Interviewer: The target's only tyrosine sits at the end of a helix, in the middle of the site. The protein is a ribosomal protein L7Ae/L30e/S12e/Gadd45 domain-containing protein from the Terrabacteria group.

Its sequence is: MNRNKVLGDLGLARRANKLILGEIAAWELMKKGKAILAFLASDAGKNTSKRLVDKSTTYQVRLIRDFTAVELEQAVGLANIKVIALADAQFAQLLIQAIDE

The starting minibinder, 92 residues long, is: SRAAAFERRTQRLLARVQADPNLPRAELVREMEALARQFRRTYDALPESQREGFVKRFAEFKKGLREALARQPGGSRFYDRLIVRFAAAADD

Modelled complex:
């Protein structure tokens, strides 16, 4: 995993308005079959983590748990970010490539 | 129904992937792109009350496809590329 590239690409996706932010919005995206990839802060609370892991498994959406809330917040330039999802194919491809490096 | 037709199509494709490890990957990409367009049309035509179940059954197809491809060299990475291609085709 190229951690700096993942975080940089998240910042790019945020500036392009391609990030879906928050647990409720991410779950809605999954229910529509539009979610390609999701991030869950590694230090998210137990209840939030269980709910999102269960949903990502139910809808078979790849879940990345390698980043803390602080890392995600700094990458996207927003506070209180624990859950991020993507539906955009181009940014999802960039992120997956960086994750798989 | 459109949902039943779609689900039979996904079941046939999964069976082919499970039975033939030499199925050309370019063919699988083309089939996934066609499924993506059909998926979106089918979802949009369904009553709201039926949409979540449809997506969950499609998730079962995705799980089976991921598992079948994971038995092949580079198959897990190829699966992720298929999901990206599916999403791109579904939005067009």
């Amino acid at each position: 995993m190229n951690r700096n590239k993942v975080l940089g690409d998240l910042g790019l996706a945020r500036r392009a308005n391609k990030l879906i932010l928050g647990e409720i919005a991410a779950w809605e995206l999954m229910k529509k079959g539009k979610a390609i990839l999701a991030f869950l802060a590694s230090d998210a609370g137990k209840n939030t983590s269980k709910r999102l892991v269960d949903k990502s498994t139910t809808y078979q959406v790849r879940l990345i748990r390698d980043f803390t809330a602080v890392e995600l917040e700094q990458a996207v330039g927003l506070a209180n970010i624990k859950v991020i999802a993507l539906a955009d194919a181009q940014f999802a491809q960039l992120l997956i490539q960086a994750i798989d490096e | 129904s459109r949902a039943a037709a779609f689900e039979r199509r996904t079941q046939r494709l999964l069976a082919r992937v499970q039975a033939d490890p030499n199925l050309p990957r370019a063919e699988l990409v083309r089939e996934m792109e066609a499924l993506a367009r059909q998926f979106r049309r089918t979802y949009d035509a369904l009553p709201e009350s039926q949409r979540e179940g449809f997506v969950k059954r499609f998730a079962e197809f995705k799980k089976g496809l991921r598992e079948a491809l994971a038995r092949q060299p580079g198959g897990s990475r190829f699966y992720d590329r298929l999901i990206v291609r599916f999403a791109a085709a579904a939005d067009d």

How do they meet?

Designer: The binder's third helix lies across the target's Tyr59 and Gln60. Its second faces target Lys32 and Gly33, and its fourth reaches Ile36, Arg62 and the helix bearing Gln93. Every structure here, and every verdict on binding, is computed rather than measured.

Interviewer: Take binder substitutions p.Phe6Tyr and p.Ala15Ser in the first helix, with p.Leu28Ala in the second. What do they do?

Designer: None of the old residues holds a steady target contact. The variant is expected to hurt badly, and no reliable binding arrangement emerges. The contacts don't explain why.

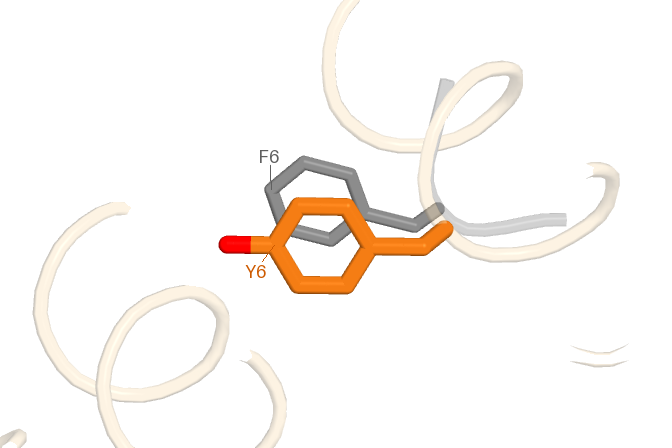
Binder p.Phe6Tyr has no target residue near enough to draw; close-ups show old side chains gray, new ones orange and target residues blue. Throughout, dashed lines are the polar contacts of just the one model drawn; the text goes by what most predictions agree on, which may be fewer bonds.

Interviewer: What about p.Tyr43Trp, p.Lys62Val and p.Val84Tyr?

Designer: Binder Tyr43 rests against target Lys32, and Val84 against Ala89 and Gln93. Binder Lys62 lies along target Gln60 and hydrogen-bonds to the Tyr59 backbone. The calculation strongly disfavors the set and cannot place it with confidence. Valine cannot make that hydrogen bond, and the larger rings may crowd the interface, but the effects are inseparable.

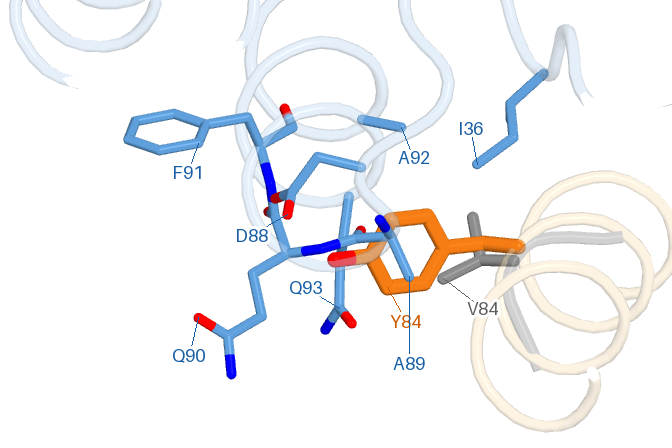
Binder p.Val84Tyr, overlaid on the working design's pose, near target Ile36, Ala89 and Gln93.

Interviewer: And p.Glu7Asp alone?

Designer: Glu7, in the first helix, has no lasting contact with the target. Shortening it is expected to hurt a great deal, leaving the docking uncertain. The charge is unchanged, and the interface offers no explanation.

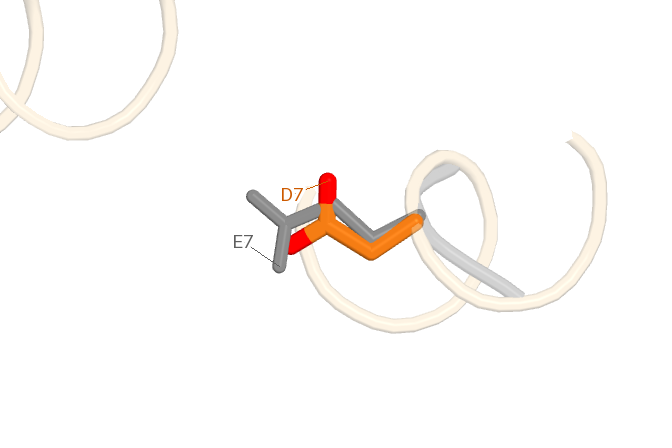
Binder p.Glu7Asp, with no target residue within drawing range.

Interviewer: How do p.Lys56Arg, p.Lys62Arg and p.Arg66Tyr fare?

Designer: All are in the third helix. Lys56 leans on target Thr58 and Tyr59, Lys62 bonds to the Tyr59 backbone, and Arg66 hydrogen-bonds to Gln60. This variant is heavily disfavored, with no dependable complex. Arginine keeps lysine's charge but has a broader, flat tip, so shape may matter, as may losing Arg66's bond.

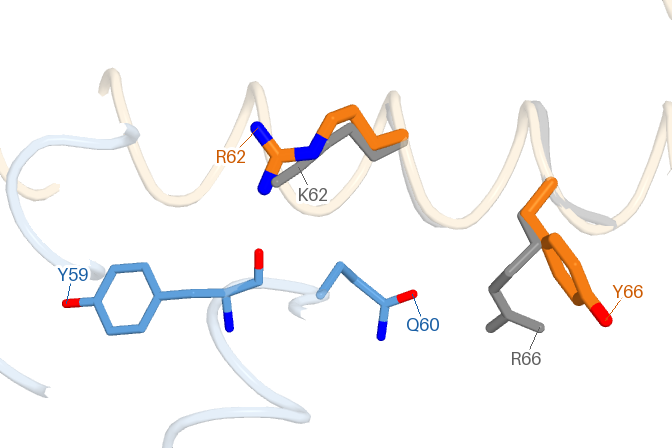
Binder p.Lys62Arg and p.Arg66Tyr, overlaid on the working design's pose, beside target Tyr59 and Gln60.

Interviewer: Suppose the substitutions are p.Ala59Trp, p.Lys62Thr and p.Ala88Phe.

Designer: The binder's Ala59 tucks against target Tyr59 and Gln60, which Lys62 also holds, while binder Ala88 just grazes target Ala89. Together they are expected to hurt severely, and the model settles on no trustworthy placement. Tryptophan may not fit where a methyl group sat, and threonine probably lacks lysine's reach.

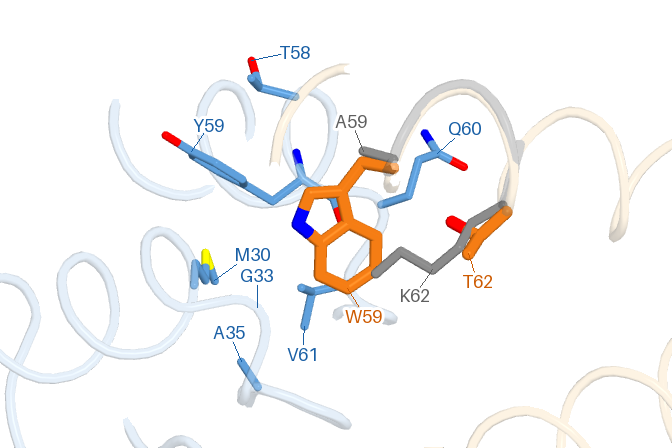
Binder p.Ala59Trp and p.Lys62Thr, overlaid on the working design's pose, near target Thr58, Tyr59 and Gln60.

Interviewer: What happens with p.Tyr43Phe, p.Lys62Gln and p.Asp80Asn?

Designer: Tyr43 meets target Lys32, and Lys62 the Tyr59 backbone. Binder Asp80 forms a salt bridge with target Arg62 and touches Ile96, though the like-charged Asp100 is close. The calculation disfavors this by a wide margin and yields no convincing pose. Two charges become neutral amides, which plausibly weakens both polar attachments.

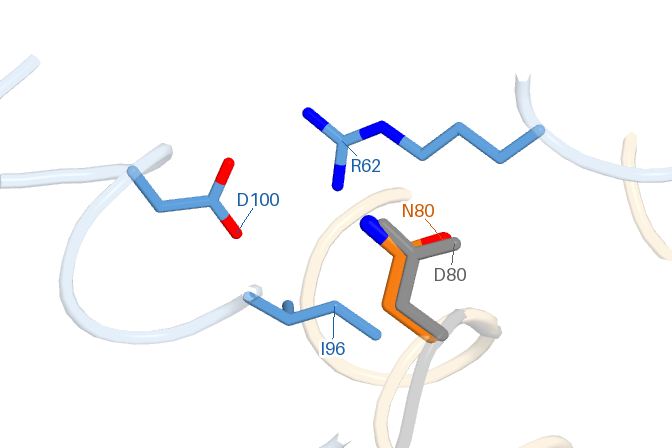
Binder p.Asp80Asn, overlaid on the working design's pose, with target Arg62, Ile96 and Asp100.

Interviewer: And p.Val84Ala by itself?

Designer: Val84, in the fourth helix, nestles against target Ala89 and Gln93. Trimming it is expected to hurt greatly. The binder docks differently, with Ala84 merely brushing target Leu78 through Ile81. Since nothing else changes, I infer that valine's branched, nonpolar bulk helps seat this helix.

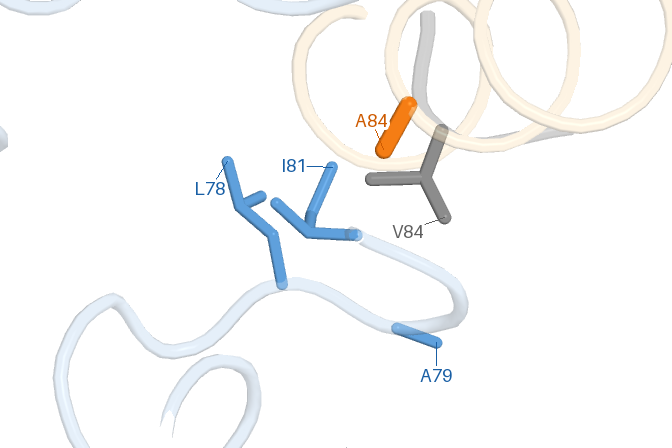
Binder p.Val84Ala, with the two binders superposed, near target Leu78, Ala79 and Ile81.

Interviewer: What of p.Glu7Asp, p.Leu28Ala and p.Arg81Leu together?

Designer: None of the three original side chains steadily touches the target. The combination is favored by the calculation and becomes the working design. The replacements make no steady contact either, so any effect is presumably indirect. Only p.Arg81Leu is new, but it is not isolated. Notice that p.Glu7Asp, so costly alone, is tolerated in this company.

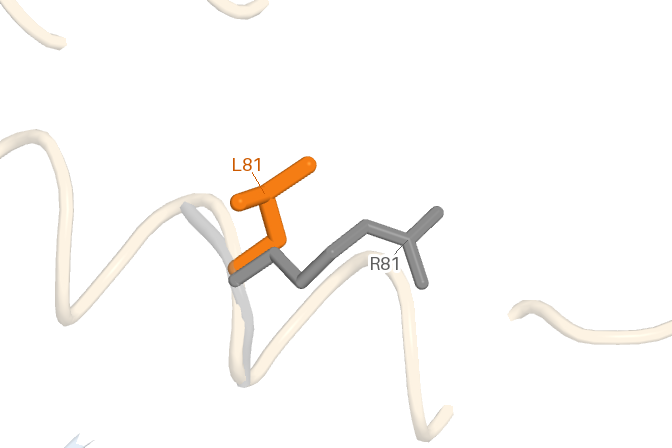
Binder p.Arg81Leu, with no target residue close enough to show.

Interviewer: From there, consider p.Val55Pro, p.Lys62Met and p.Arg77Glu.

Designer: Binder Val55 sits against target Lys31 and Tyr59, and Lys62 bonds to that tyrosine's backbone. In this working design, binder Arg77 hydrogen-bonds to the backbone of target Asp100. The variant is sharply disfavored, its position unresolved. Each change is suspect: proline disrupts helices, methionine lacks lysine's amino group, and glutamate brings negative charge toward an aspartate.

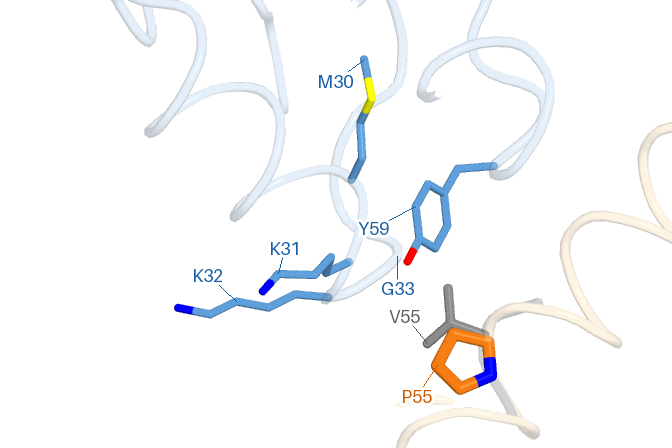
Binder p.Val55Pro, overlaid on the working design's pose, near target Lys31, Lys32 and Tyr59.

Interviewer: How about p.Tyr43Glu alone?

Designer: The Tyr43 ring lies against target Lys32. Replacing it is expected to help, and Glu43 is carried forward. It only skims Lys31 and Lys32, while binder Val55 gains contact with Lys32 and binder Arg40 no longer sits close to the like-charged target Lys34. An acid may suit this lysine-rich patch, although no salt bridge appears.

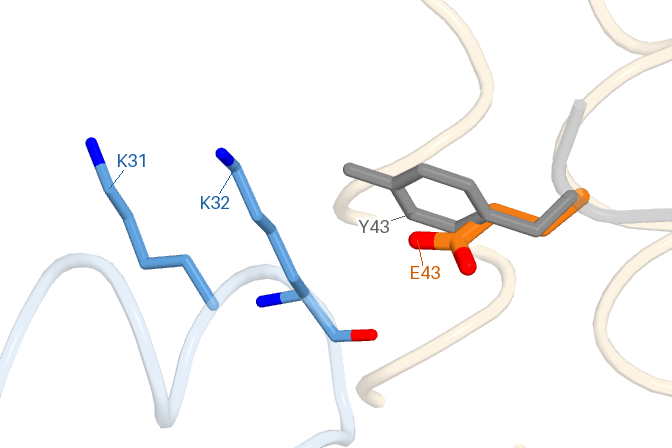
Binder p.Tyr43Glu beside target Lys31 and Lys32.

Interviewer: What do p.Ala36Gly, p.Arg40Lys and p.Glu43Tyr do?

Designer: All are in the second helix. Ala36 has no steady partner, Arg40 hydrogen-bonds to the target's Lys32 backbone and touches Lys34, and Glu43 makes only glancing contact. The calculation favors this set, which becomes the working design. Tyr43 again rests on Lys32, Gly36 and Lys40 hold no steady contact, and binder Glu52 loses its hydrogen bond to target Tyr59. Perhaps withdrawing arginine from a positive patch compensates, but the contacts don't establish that.

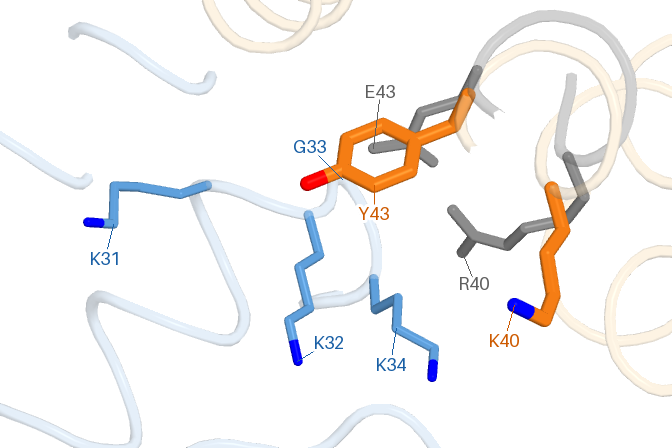
Binder p.Glu43Tyr and p.Arg40Lys, facing target Lys31, Lys32, Gly33 and Lys34.

Interviewer: And p.Ala34Ser, p.Lys62Leu and p.Asp80Asn?

Designer: Binder Ala34 has no regular target contact. Lys62 now bonds to the backbones of both target Tyr59 and Gln60, and Asp80 pairs with target Arg62. Expect this to hurt considerably; no credible complex is predicted. Leucine cannot supply those hydrogen bonds and asparagine cannot form a salt bridge, so either loss could be responsible.

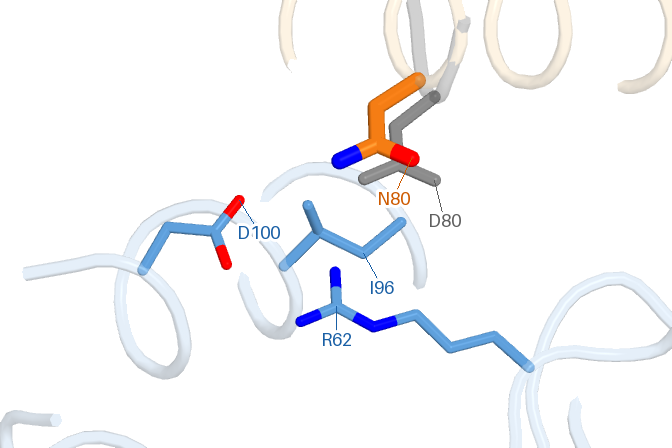
Binder p.Asp80Asn, overlaid on the working design's pose, among target Arg62, Ile96 and Asp100.

Interviewer: Where do p.Tyr43Leu, p.Lys63Gln and p.Arg66Phe lead?

Designer: Tyr43 contacts target Lys32, while Lys63 lies against Gln60 and Arg66 hydrogen-bonds to it. The result is strongly disfavored. Leu43 scarcely reaches Lys32, Phe66 finds no steady partner, and binder Ala59 loses touch with Gln60. Gln63 does add a hydrogen bond to Gln60, and Glu52 regains its bond to Tyr59, but these apparently cannot offset the losses.

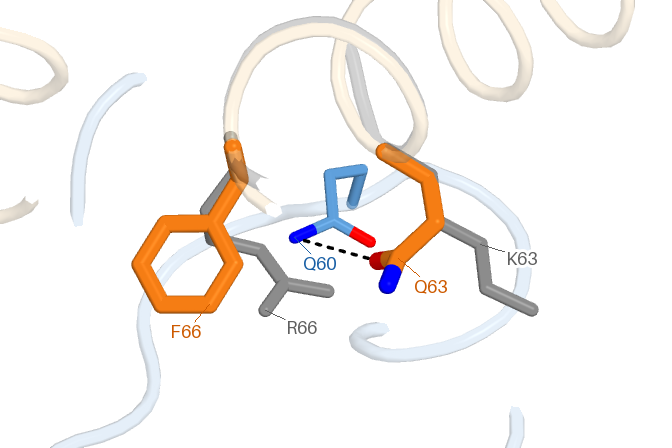
Binder p.Lys63Gln and p.Arg66Phe around target Gln60.

Interviewer: Take p.Ala59Ser, p.Ala88Met and p.Asp91Glu.

Designer: Binder Ala59 touches target Tyr59 and Gln60, Ala88 grazes Ala89, and Asp91 sits near the like-charged Asp88. The calculation is essentially indifferent, so the working design stays. Ser59 hydrogen-bonds to the Tyr59 backbone but gives up Gln60, and Met88 settles against Ala89. Glu91 bonds to the Ala89 backbone while remaining near Asp88. The gains and costs may simply cancel.

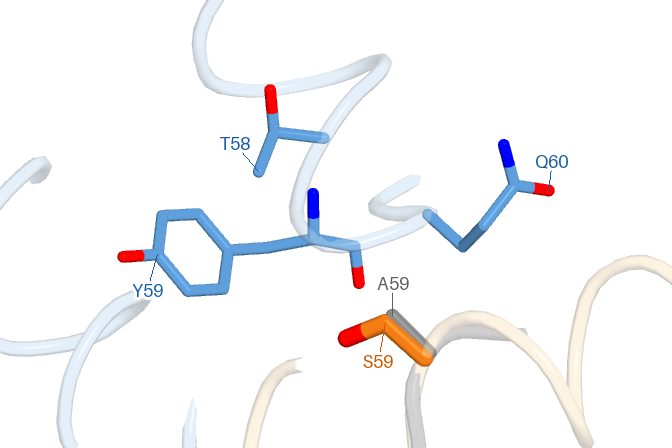
Binder p.Ala59Ser next to target Thr58, Tyr59 and Gln60.

Interviewer: And p.Lys63Arg alone?

Designer: Lys63 runs alongside target Gln60. The substitution is expected neither to help nor to hurt appreciably, and it is not kept. Arg63 makes the same contact, suggesting that either long, basic side chain serves.

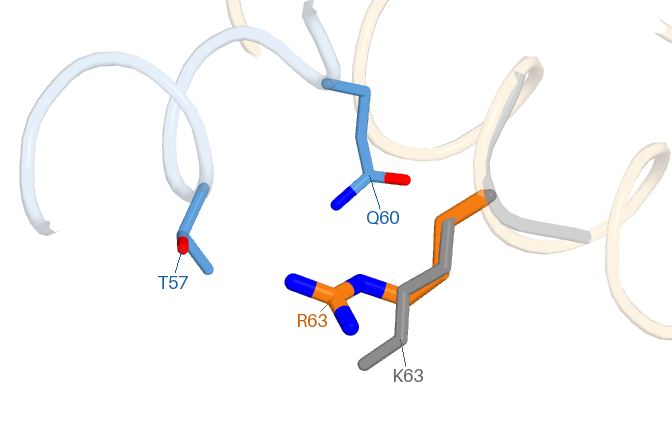
Binder p.Lys63Arg near target Thr57 and Gln60.

Interviewer: What about p.Ala59Phe, p.Lys62Asn and p.Phe86Leu?

Designer: Binder Ala59 and Lys62 both engage target Tyr59 and Gln60, whereas Phe86 has no steady target contact. The trio is deeply disfavored, and the binder cannot be placed reliably. A ring may again be too large at position 59, and asparagine is probably too short to replace lysine.

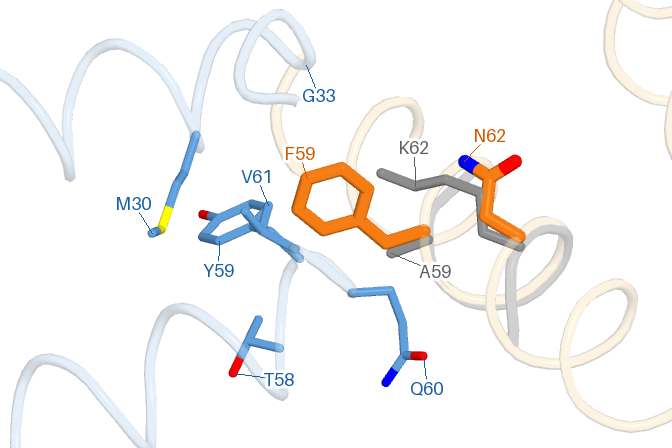
Binder p.Ala59Phe and p.Lys62Asn, overlaid on the working design's pose, near target Gly33, Tyr59 and Gln60.

Interviewer: Which design comes out best overall?

Designer: The one carrying p.Glu7Asp, p.Leu28Ala, p.Ala36Gly, p.Arg40Lys and p.Arg81Leu. It is predicted to bind far better than the start, with a confidently modelled interface, although none of its new side chains steadily touches the target.

Its sequence is: SRAAAFDRRTQRLLARVQADPNLPRAEAVREMEALGRQFKRTYDALPESQREGFVKRFAEFKKGLREALARQPGGSRFYDLLIVRFAAAADD

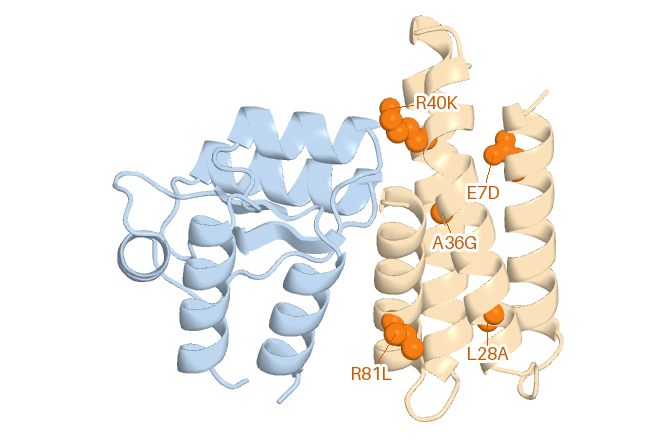
The final complex, with the target pale blue, the binder pale orange and side chains differing from the start as orange spheres.

Interviewer: So what does this target want from a binder?

Designer: The predictions favor a third helix fitted closely to target Tyr59 and Gln60. Binder Val55 and Lys56 provide packing, position 59 stays small, position 63 takes lysine or arginine, and Arg66 donates a hydrogen bond. Lys62 reaches the target backbone, and every variant replacing it is strongly disfavored, though it never changes alone.

In the fourth helix, they favor Val84 against target Gln93, the clearest single-substitution evidence for keeping a contact. Small Ala87 meets target Ile36, acidic Asp80 pairs with Arg62, and Arg77 bonds to the Asp100 backbone. In the second, Phe39 covers target Gly33, and either tyrosine or glutamate at position 43 can face Lys32.

They argue against shrinking Val84 and, less directly, against large rings at binder positions 59 and 66, proline at 55, or neutralizing Asp80. Extra hydrogen bonds do not guarantee a predicted gain, and substitutions away from the interface can shift the outcome either way.